Student: How does a small helical binder hold on to a surface where charged and amide side chains lie among aromatic and aliphatic ones? That is the problem posed by this site on an AcrR family transcriptional regulator from Helcobacillus.

The target sequence is: MTKRMPRAQRRAQLIDIATQKFGEKGFHPTSMENIASAAGITKPVLYQHFASKEDMYVAVIASIGEYLREQIASYSDFGGTTEDRVRAGVTMYFNLMATHRQTMQMFFGKEYISDDVHTEIRRIQDEGALAIAEVFTATRNVERRTALTLGRIFAGSIQSSAHQLADSGPDELHPDALQAAIDETVQLLTYGVMSFQGAPEFDDE

The starting binder, 80 residues long, is: GDDDDDDQIKKAIKAYKKELKQLEKKMKKLIKKLAKQLKKVKDSGGGDKGLKKKARRIYRLLQMAYNTYKFTAWKLRKLQ

In silico complex, binder last:
């Protein structure tokens, strides 16, 4: 048996450490030396995995995006109602914001780095919106163009509401305020989605 | 080298497994608390806002613990 683990597994470890370090200090104060030291490797070995600090930061964002897309994809197999699926996704994002705020703020792209990095962050965010669109295609009778539009509205609304709540202060992350924001977001998104399914009052179309 | 990488990865795996066990215990405790609180709501006829509010708070804490559990488990899978 050939040992293949080290490169892919090491890359995952480095992303994990980088997520923590960038989350704690931000992009600019964090150095490749800091990350290499935390991982117990040399800087040249780190550069074998990531060509630059920017590339590593994008890889961190991509890893967070991968998790979100995996959770979103699982909702197409949900046996519940439309509201149940919307609530699952909204609740997941808001709870991650409350428990892993620094990580989720990186995914949102709050810190300016460069135009190229932010282009990649927006592309990764849009992959999340596309994952939501696939859930709509799988669970609703809507055209793909409409599903894409809804997916982007969902992603933007959830991200904006969660990050605005977090920016309003720590009191807004208390369970009662958090739950109220979740309920409000779910209400808007659920009823909005149902209107795109040819609601009964639009049957003459 | 490779030996050093294995040690650091094994440390991370062990830490995540410990965290998952702690989250499992926390969720089990919250499930028991919720069941007791829901019984109080039912026994009161369902009209006591304070009992309902407490039940909702326990449920939110359970949801947060479960969400953290899923994310931590996913990070562990990436390392294995």
């Amino acid at each position: 048996m050939t040992k293949r683990m080290p490169r892919a597994q090491r890359r995952a470890q480095l992303i994990d450490i980088a997520t923590q370090k960038f989350g704690e200090k931000g992009f600019h104060p964090t150095s490749m030396e800091n990350i290499a030291s935390a991982a117990g490797i040399t800087k040249p070995v780190l550069y074998q995995h990531f060509a630059s600090k920017e590339d590593m930061y994008v890889a961190v964002i991509a890893s967070i995006g991968e998790y979100l897309r995996e959770q979103i994809a699982s909702y197409s197999d949900f046996g519940g109602t439309t509201e149940d699926r919307v609530r699952a996704g909204v609740t997941m994002y808001f709870n991650l914001m409350a428990t892993h705020r620094q990580t989720m703020q990186m995914f949102f792209g709050k810190e300016y780095i460069s135009d190229d990095v932010h282009t990649e962050i927006r592309r990764i965010q849009d992959e999340g919106a596309l994952a939501i669109a696939e859930v709509f295609t799988a669970t609703r009778n809507v055209e793909r163009r409409t599903a894409l539009t809804l997916g982007r509205i969902f992603a933007g609304s959830i991200q904006s509401s969660a990050h605005q709540l977090a920016d309003s202060g720590p009191d807004e992350l208390h369970p009662d305020a958090l739950q109220a924001a979740i309920d409000e977001t779910v209400q808007l998104l659920t009823y909005g989605v149902m209107s795109f399914q040819g609601a009964p009052e639009f049957d003459d179309e | 080298g490779d030996d050093d990488d294995d040690d650091q990865i094994k440390k991370a795996i062990k830490a995540y497994k410990k965290e998952l066990k702690q989250l499992e215990k926390k969720m089990k405790k919250l499930i028991k608390k919720l069941a007791k609180q829901l019984k109080k709501v039912k026994d009161s006829g369902g009209g006591d806002k304070g009992l309902k509010k407490k039940a909702r708070r326990i449920y939110r804490l359970l949801q947060m613990a479960y969400n953290t559990y899923k994310f931590t488990a996913w990070k562990l899978r990436k390392l294995q």

Tutor: We can compare designs that change a few side chains at a time. Every structure and every effect described here is computed, not measured.

Student: What happens with the binder replacements L79K and Q80I?

Tutor: They are predicted to be very harmful, so the starting design stays. Binder L79, at the end of the second helix, rests against target A12 and Q13. Lysine leaves A12, hydrogen-bonds to Q13 and forms a salt bridge with target D16, while binder I9 and Y16 lose their packing on Q13 and D16, respectively. Position 80 only grazes the target either way. The new polar contacts may not repay the lost packing.

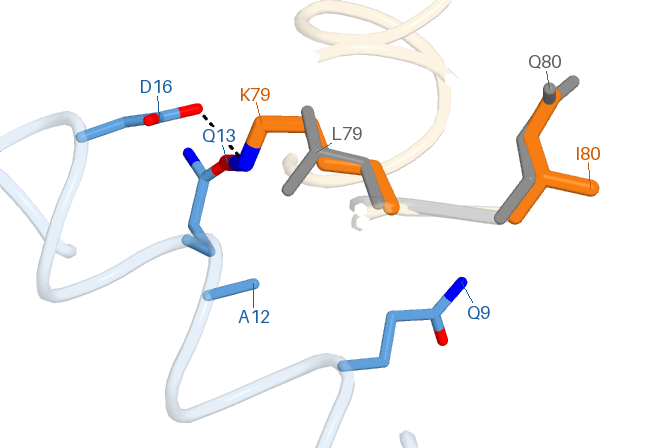
Binder L79K and Q80I beside target Q9, A12, Q13 and D16, with old side chains gray, new ones orange and target residues blue. The close-ups each come from a single predicted structure, whose polar contacts are dashed; the discussion ignores those that don't recur across predictions.

Student: What about D5Q and I13H, in the first helix?

Tutor: This pair is predicted to be neutral and is not kept. Binder D5 gives up its salt bridge with target R10, but glutamine hydrogen-bonds to target R10 and Q13, and binder D6 takes over the salt bridge, which may explain the even result. Binder position 13 makes no lasting contact before or after.

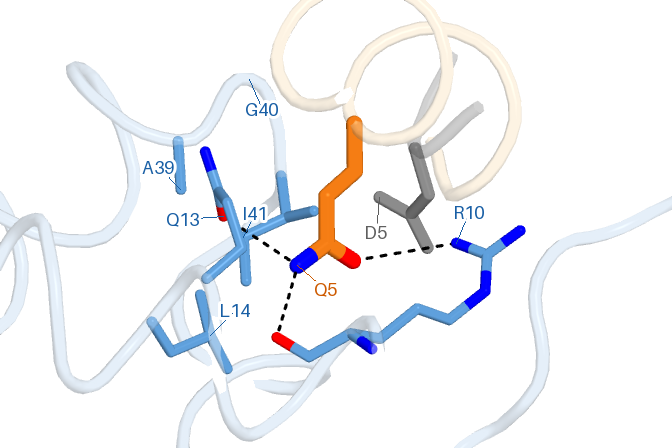
Binder D5Q near target R10, Q13 and I41.

Student: How does the design with M64H and K70G fare?

Tutor: The change is predicted to be strongly deleterious. In the second helix, binder M64 lies against target N95, and binder K70 hydrogen-bonds to target Q71. The altered binder cannot be placed reliably, so its contacts are unknown. Histidine is more polar than methionine, and glycine removes a side chain and tends to weaken a helix; either could be responsible.

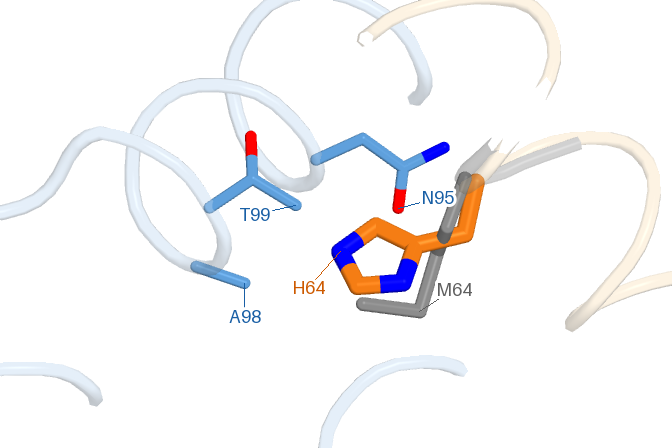
Binder M64H with target N95, A98 and T99.

Student: And N67F with W74L?

Tutor: Together they are predicted to be very harmful. Binder N67 sits against target M92 and N95, while binder W74 covers target E66 and Y67 and hydrogen-bonds to target E70. No dependable arrangement emerges after the change. Phenylalanine may crowd its site, or leucine may be a poor substitute for a flat ring.

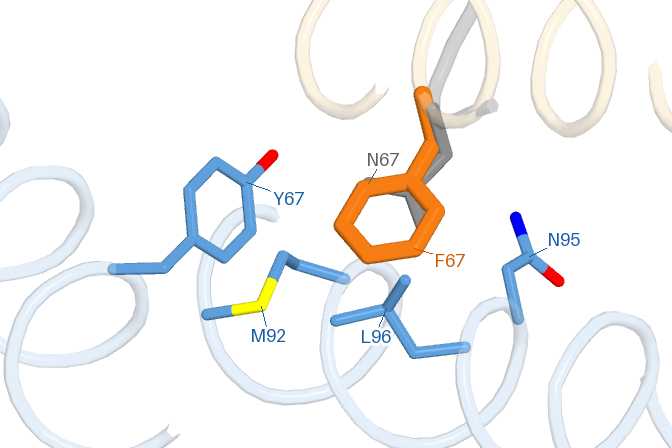
Binder N67F, laid onto the earlier design's pose, near target Y67, M92, N95 and L96.

Student: What do F71Q and W74Y do?

Tutor: Their effect is predicted to be severely deleterious, and the binder's position becomes uncertain. Binder F71 nestles among target Y67, L96 and H100, where glutamine would offer far less nonpolar surface. That is a plausible cause, although the tyrosine at binder position 74 may also fit poorly.

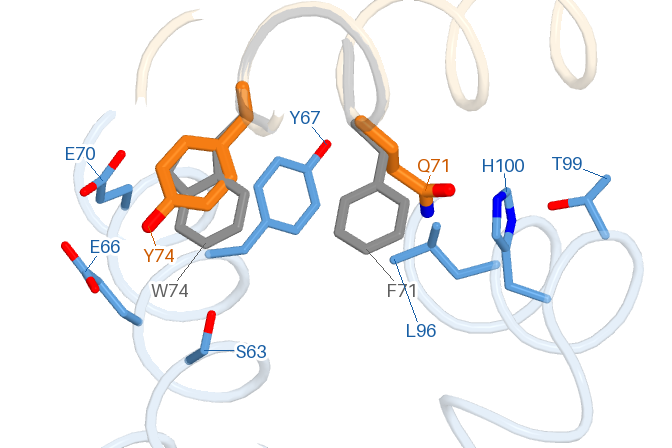
Binder W74Y and F71Q, overlaid on the earlier design's pose, with target E66, Y67, E70, L96 and H100.

Student: Suppose the replacements are Y16N and M64G?

Tutor: These are predicted to be highly harmful. Binder Y16, in the first helix, leans on target D16 and hydrogen-bonds to it, while binder M64 meets target N95. Both side chains shrink, and no trustworthy complex results. Both designs that replace M64 fare badly, which suggests that it matters, but neither changes it alone.

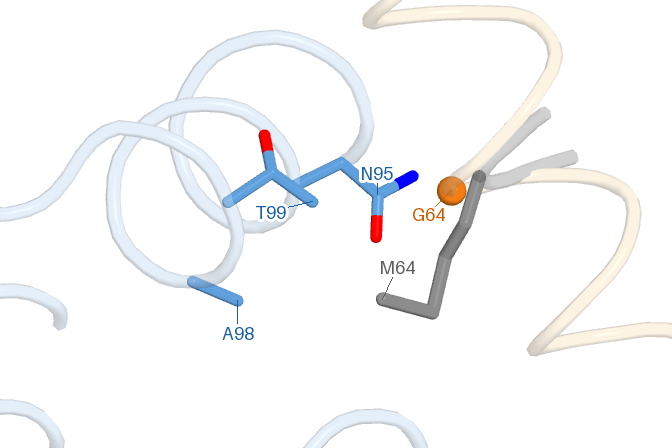
Binder M64G near target N95, A98 and T99.

Student: What comes of R60Q with W74H?

Tutor: The pair is predicted to be strongly deleterious. Binder R60 forms a salt bridge with target D176 and a hydrogen bond to the backbone of target P175; glutamine loses both and engages only target Q179. Histidine at binder position 74 still touches target Y67 but leaves E66 and E70. A new salt bridge from binder R77 to target E70 apparently cannot compensate.

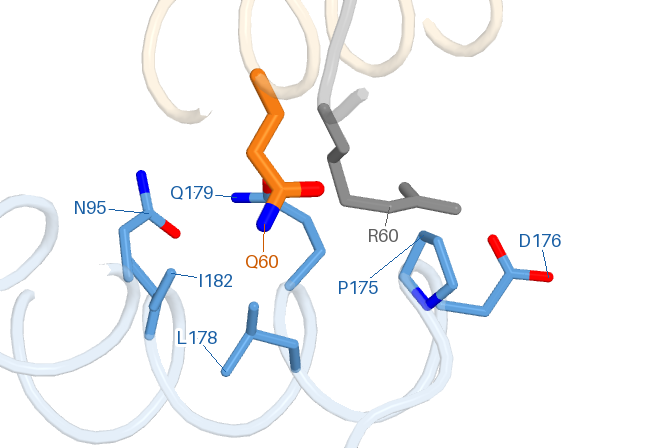
Binder R60Q among target N95, P175, D176 and Q179.

Student: How about T68N and F71Y?

Tutor: They are predicted to be harmful. Binder T68 only brushes target T99 and H100, and asparagine gains a hydrogen bond to H100. Tyrosine keeps the packing of binder F71 against target Y67, L96 and H100, but the backbone hydrogen bond to Y67 is lost. Its hydroxyl may be awkward to bury, though the asparagine could share the blame.

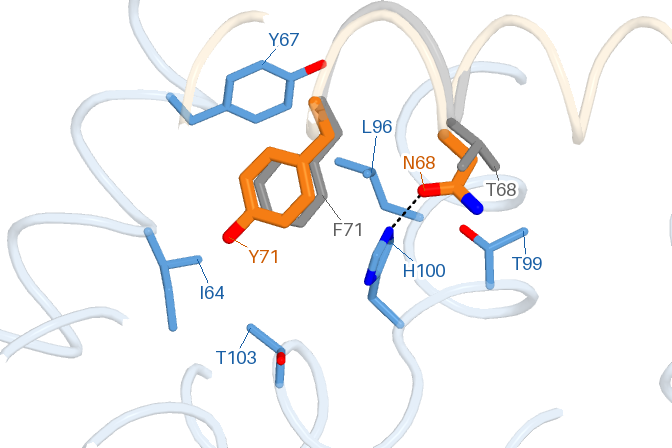
Binder F71Y and T68N with target Y67, L96, T99 and H100.

Student: What is the effect of Q63N and L79M?

Tutor: This change is predicted to be harmless, but brings no gain and is not kept. Binder position 63 hardly reaches the target with either amide. Methionine lies against target A12 and Q13 as leucine does, and the backbone hydrogen bond to target Q9 passes to binder Q80. This spot seems to accept another flexible, nonpolar side chain.

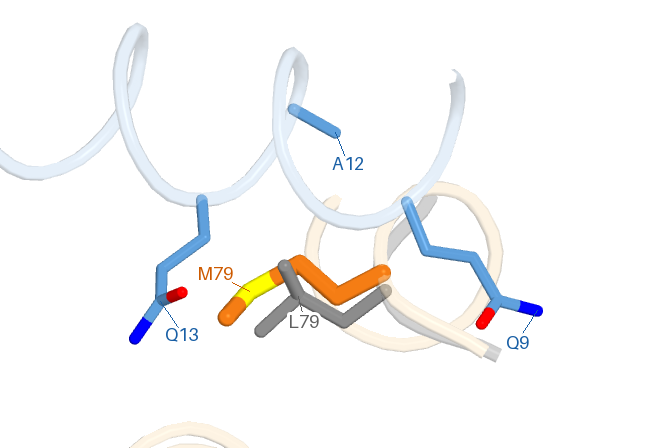
Binder L79M beside target Q9, A12 and Q13.

Student: And D6L with K70F?

Tutor: That combination is predicted to be deleterious. Leucine at binder position 6 gains packing against target M5. However, phenylalanine loses the hydrogen bond from binder K70 to target Q71 and only skims target Y67, while binder Y16 stops packing against target D16. Those losses probably outweigh the added contact.

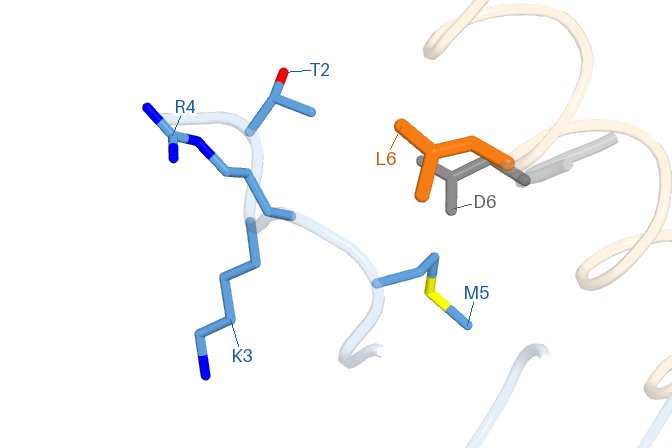
Binder D6L near target T2, K3, R4 and M5.

Student: What happens with A12L and K75R?

Tutor: They are predicted to be helpful, and this becomes the best design so far. Binder A12 has no stable contact, whereas leucine reaches target D16. From the other helix, binder K75 only grazes target D16 and H100, whereas arginine forms a salt bridge with D16. Longer reach may help at both positions, so neither gets sole credit.

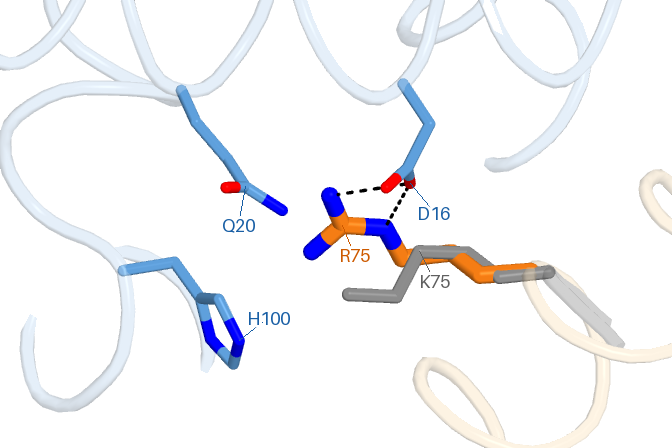
Binder K75R with target D16, Q20 and H100.

Student: Building on that design, what do F71N and K78E do?

Tutor: They are predicted to be very harmful, and leave the binder without a reliable placement. Asparagine removes the ring that fits against target Y67, L96 and H100. Binder K78 forms a salt bridge with target E66, so glutamate there would probably turn attraction into repulsion.

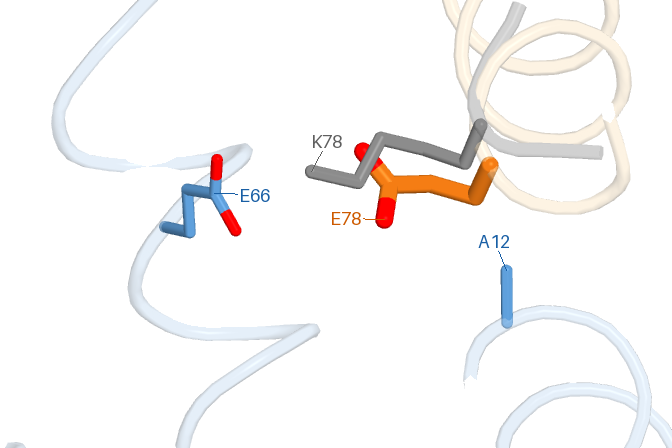
Binder K78E, laid onto the earlier design's pose, with target A12 and E66.

Student: What about F71D and L79I?

Tutor: This pair is predicted to be severely deleterious too, and its contacts cannot be read with confidence. Aspartate would put a charge beside target L96, where the phenyl ring normally sits. Isoleucine branches closer to the backbone than leucine and might also fit less well against target A12 and Q13.

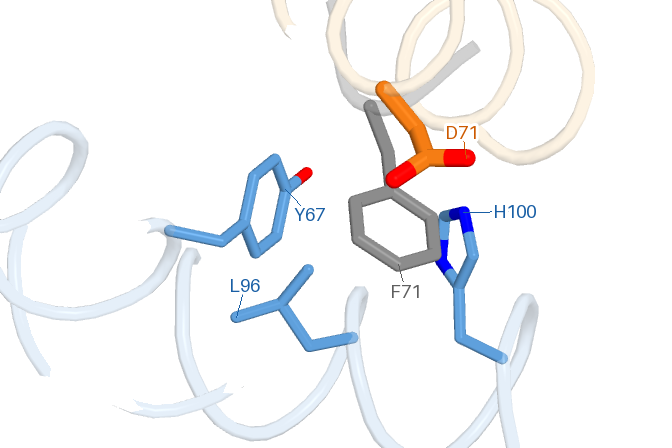
Binder F71D near target Y67, L96 and H100.

Student: How do N67E and T68S turn out?

Tutor: They are predicted to be beneficial, and both join the best design so far. Glutamate keeps the asparagine's contacts with target M92 and N95 and extends to L96. Serine settles against target T99, which threonine only brushes, and binder F71 now also reaches target T103. The gain may come from a closer fit, with glutamate contributing length, since it forms no salt bridge.

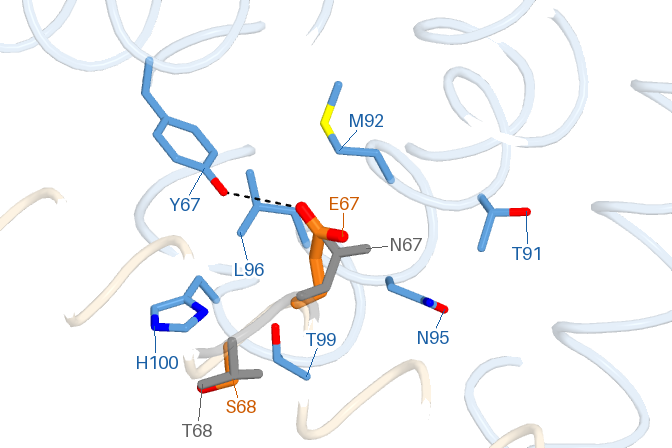
Binder N67E and T68S among target M92, N95, L96, T99 and H100.

Student: What follows from Q63V and W74N?

Tutor: The result is predicted to be highly harmful, with no well-defined complex. Binder Q63 scarcely meets the target, whereas binder W74 engages target E66, Y67 and E70. Losing the ring is therefore the likelier cause, although valine also tends to suit helices poorly.

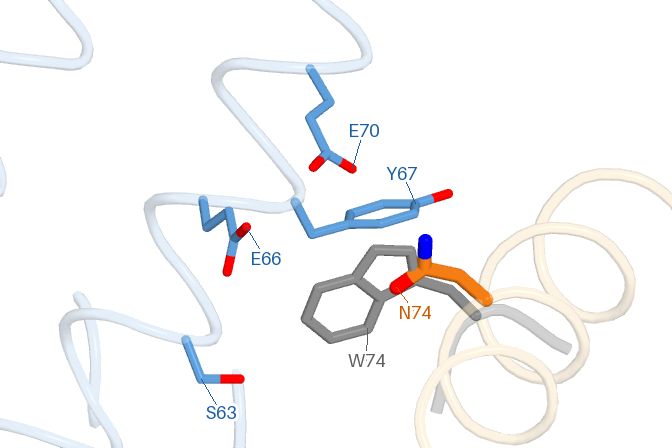
Binder W74N beside target S63, E66, Y67 and E70.

Student: And R60Q with W74F?

Tutor: These replacements are predicted to be helpful, and both are kept. By now binder R60 hydrogen-bonds to target N95 and Q179 and no longer pairs with D176. Glutamine keeps the N95 bond and the packing against target P175 and Q179, though it loses the Q179 bond and contact with target L178. Phenylalanine lies across target E66, Y67 and E70, and binder R77 gains a salt bridge with E70.

The earlier design with R60Q and W74H gains that bridge too, so phenylalanine's broader contact may be the difference. The two designs also differ elsewhere, however, so this remains an inference.

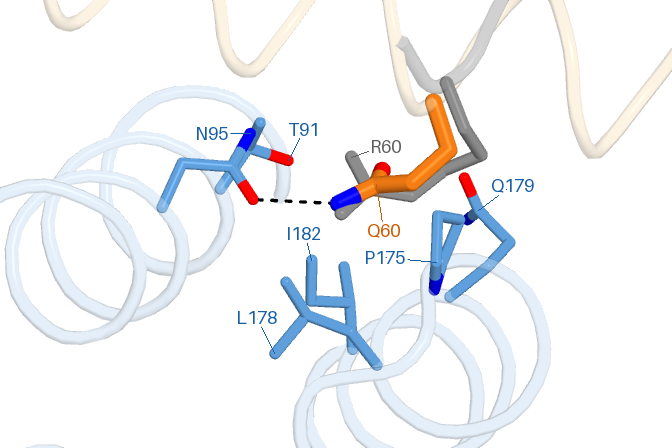
Binder R60Q with target N95, P175, L178 and Q179.

Student: Which design is best overall?

Tutor: The one carrying A12L, R60Q, N67E, T68S, W74F and K75R. Together these are predicted to be strongly beneficial relative to the start, and the interface is modelled with confidence.

Its sequence is: GDDDDDDQIKKLIKAYKKELKQLEKKMKKLIKKLAKQLKKVKDSGGGDKGLKKKARRIYQLLQMAYESYKFTAFRLRKLQ

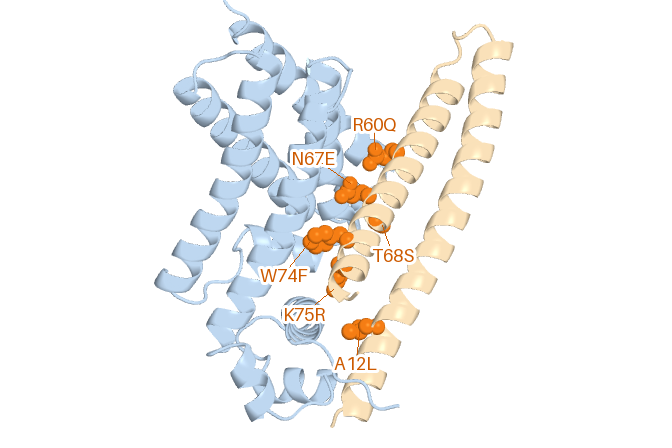
The whole final complex, with the target pale blue, the binder pale orange and the side chains that differ from the start as orange spheres.

Student: So what does this target want from a binder?

Tutor: The predictions favor a closely packed center on the binder's second helix, with F71 against target Y67, L96, H100 and T103, and F74 across target E66, Y67 and E70. Nearby, they favor the long side chains of binder M64 and E67 around target N95, a small hydroxyl at binder position 68 for target T99, and leucine or methionine at binder position 79 for target A12 and Q13.

Around that center, they favor positive charges facing the target's acids: binder R75 with target D16, R77 with E70, K78 with E66, and R57 with D176. Binder Y16, Q60 and K70 add hydrogen bonds to target D16, N95 and Q71, respectively.

They disfavor designs that put polar side chains at binder position 71, glycine in the contacting helix, an acid opposite target E66, or lysine at binder position 79. At binder position 74, only tryptophan and phenylalanine appear in designs that fare well. Because the replacements come in pairs, each single-position preference is an inference.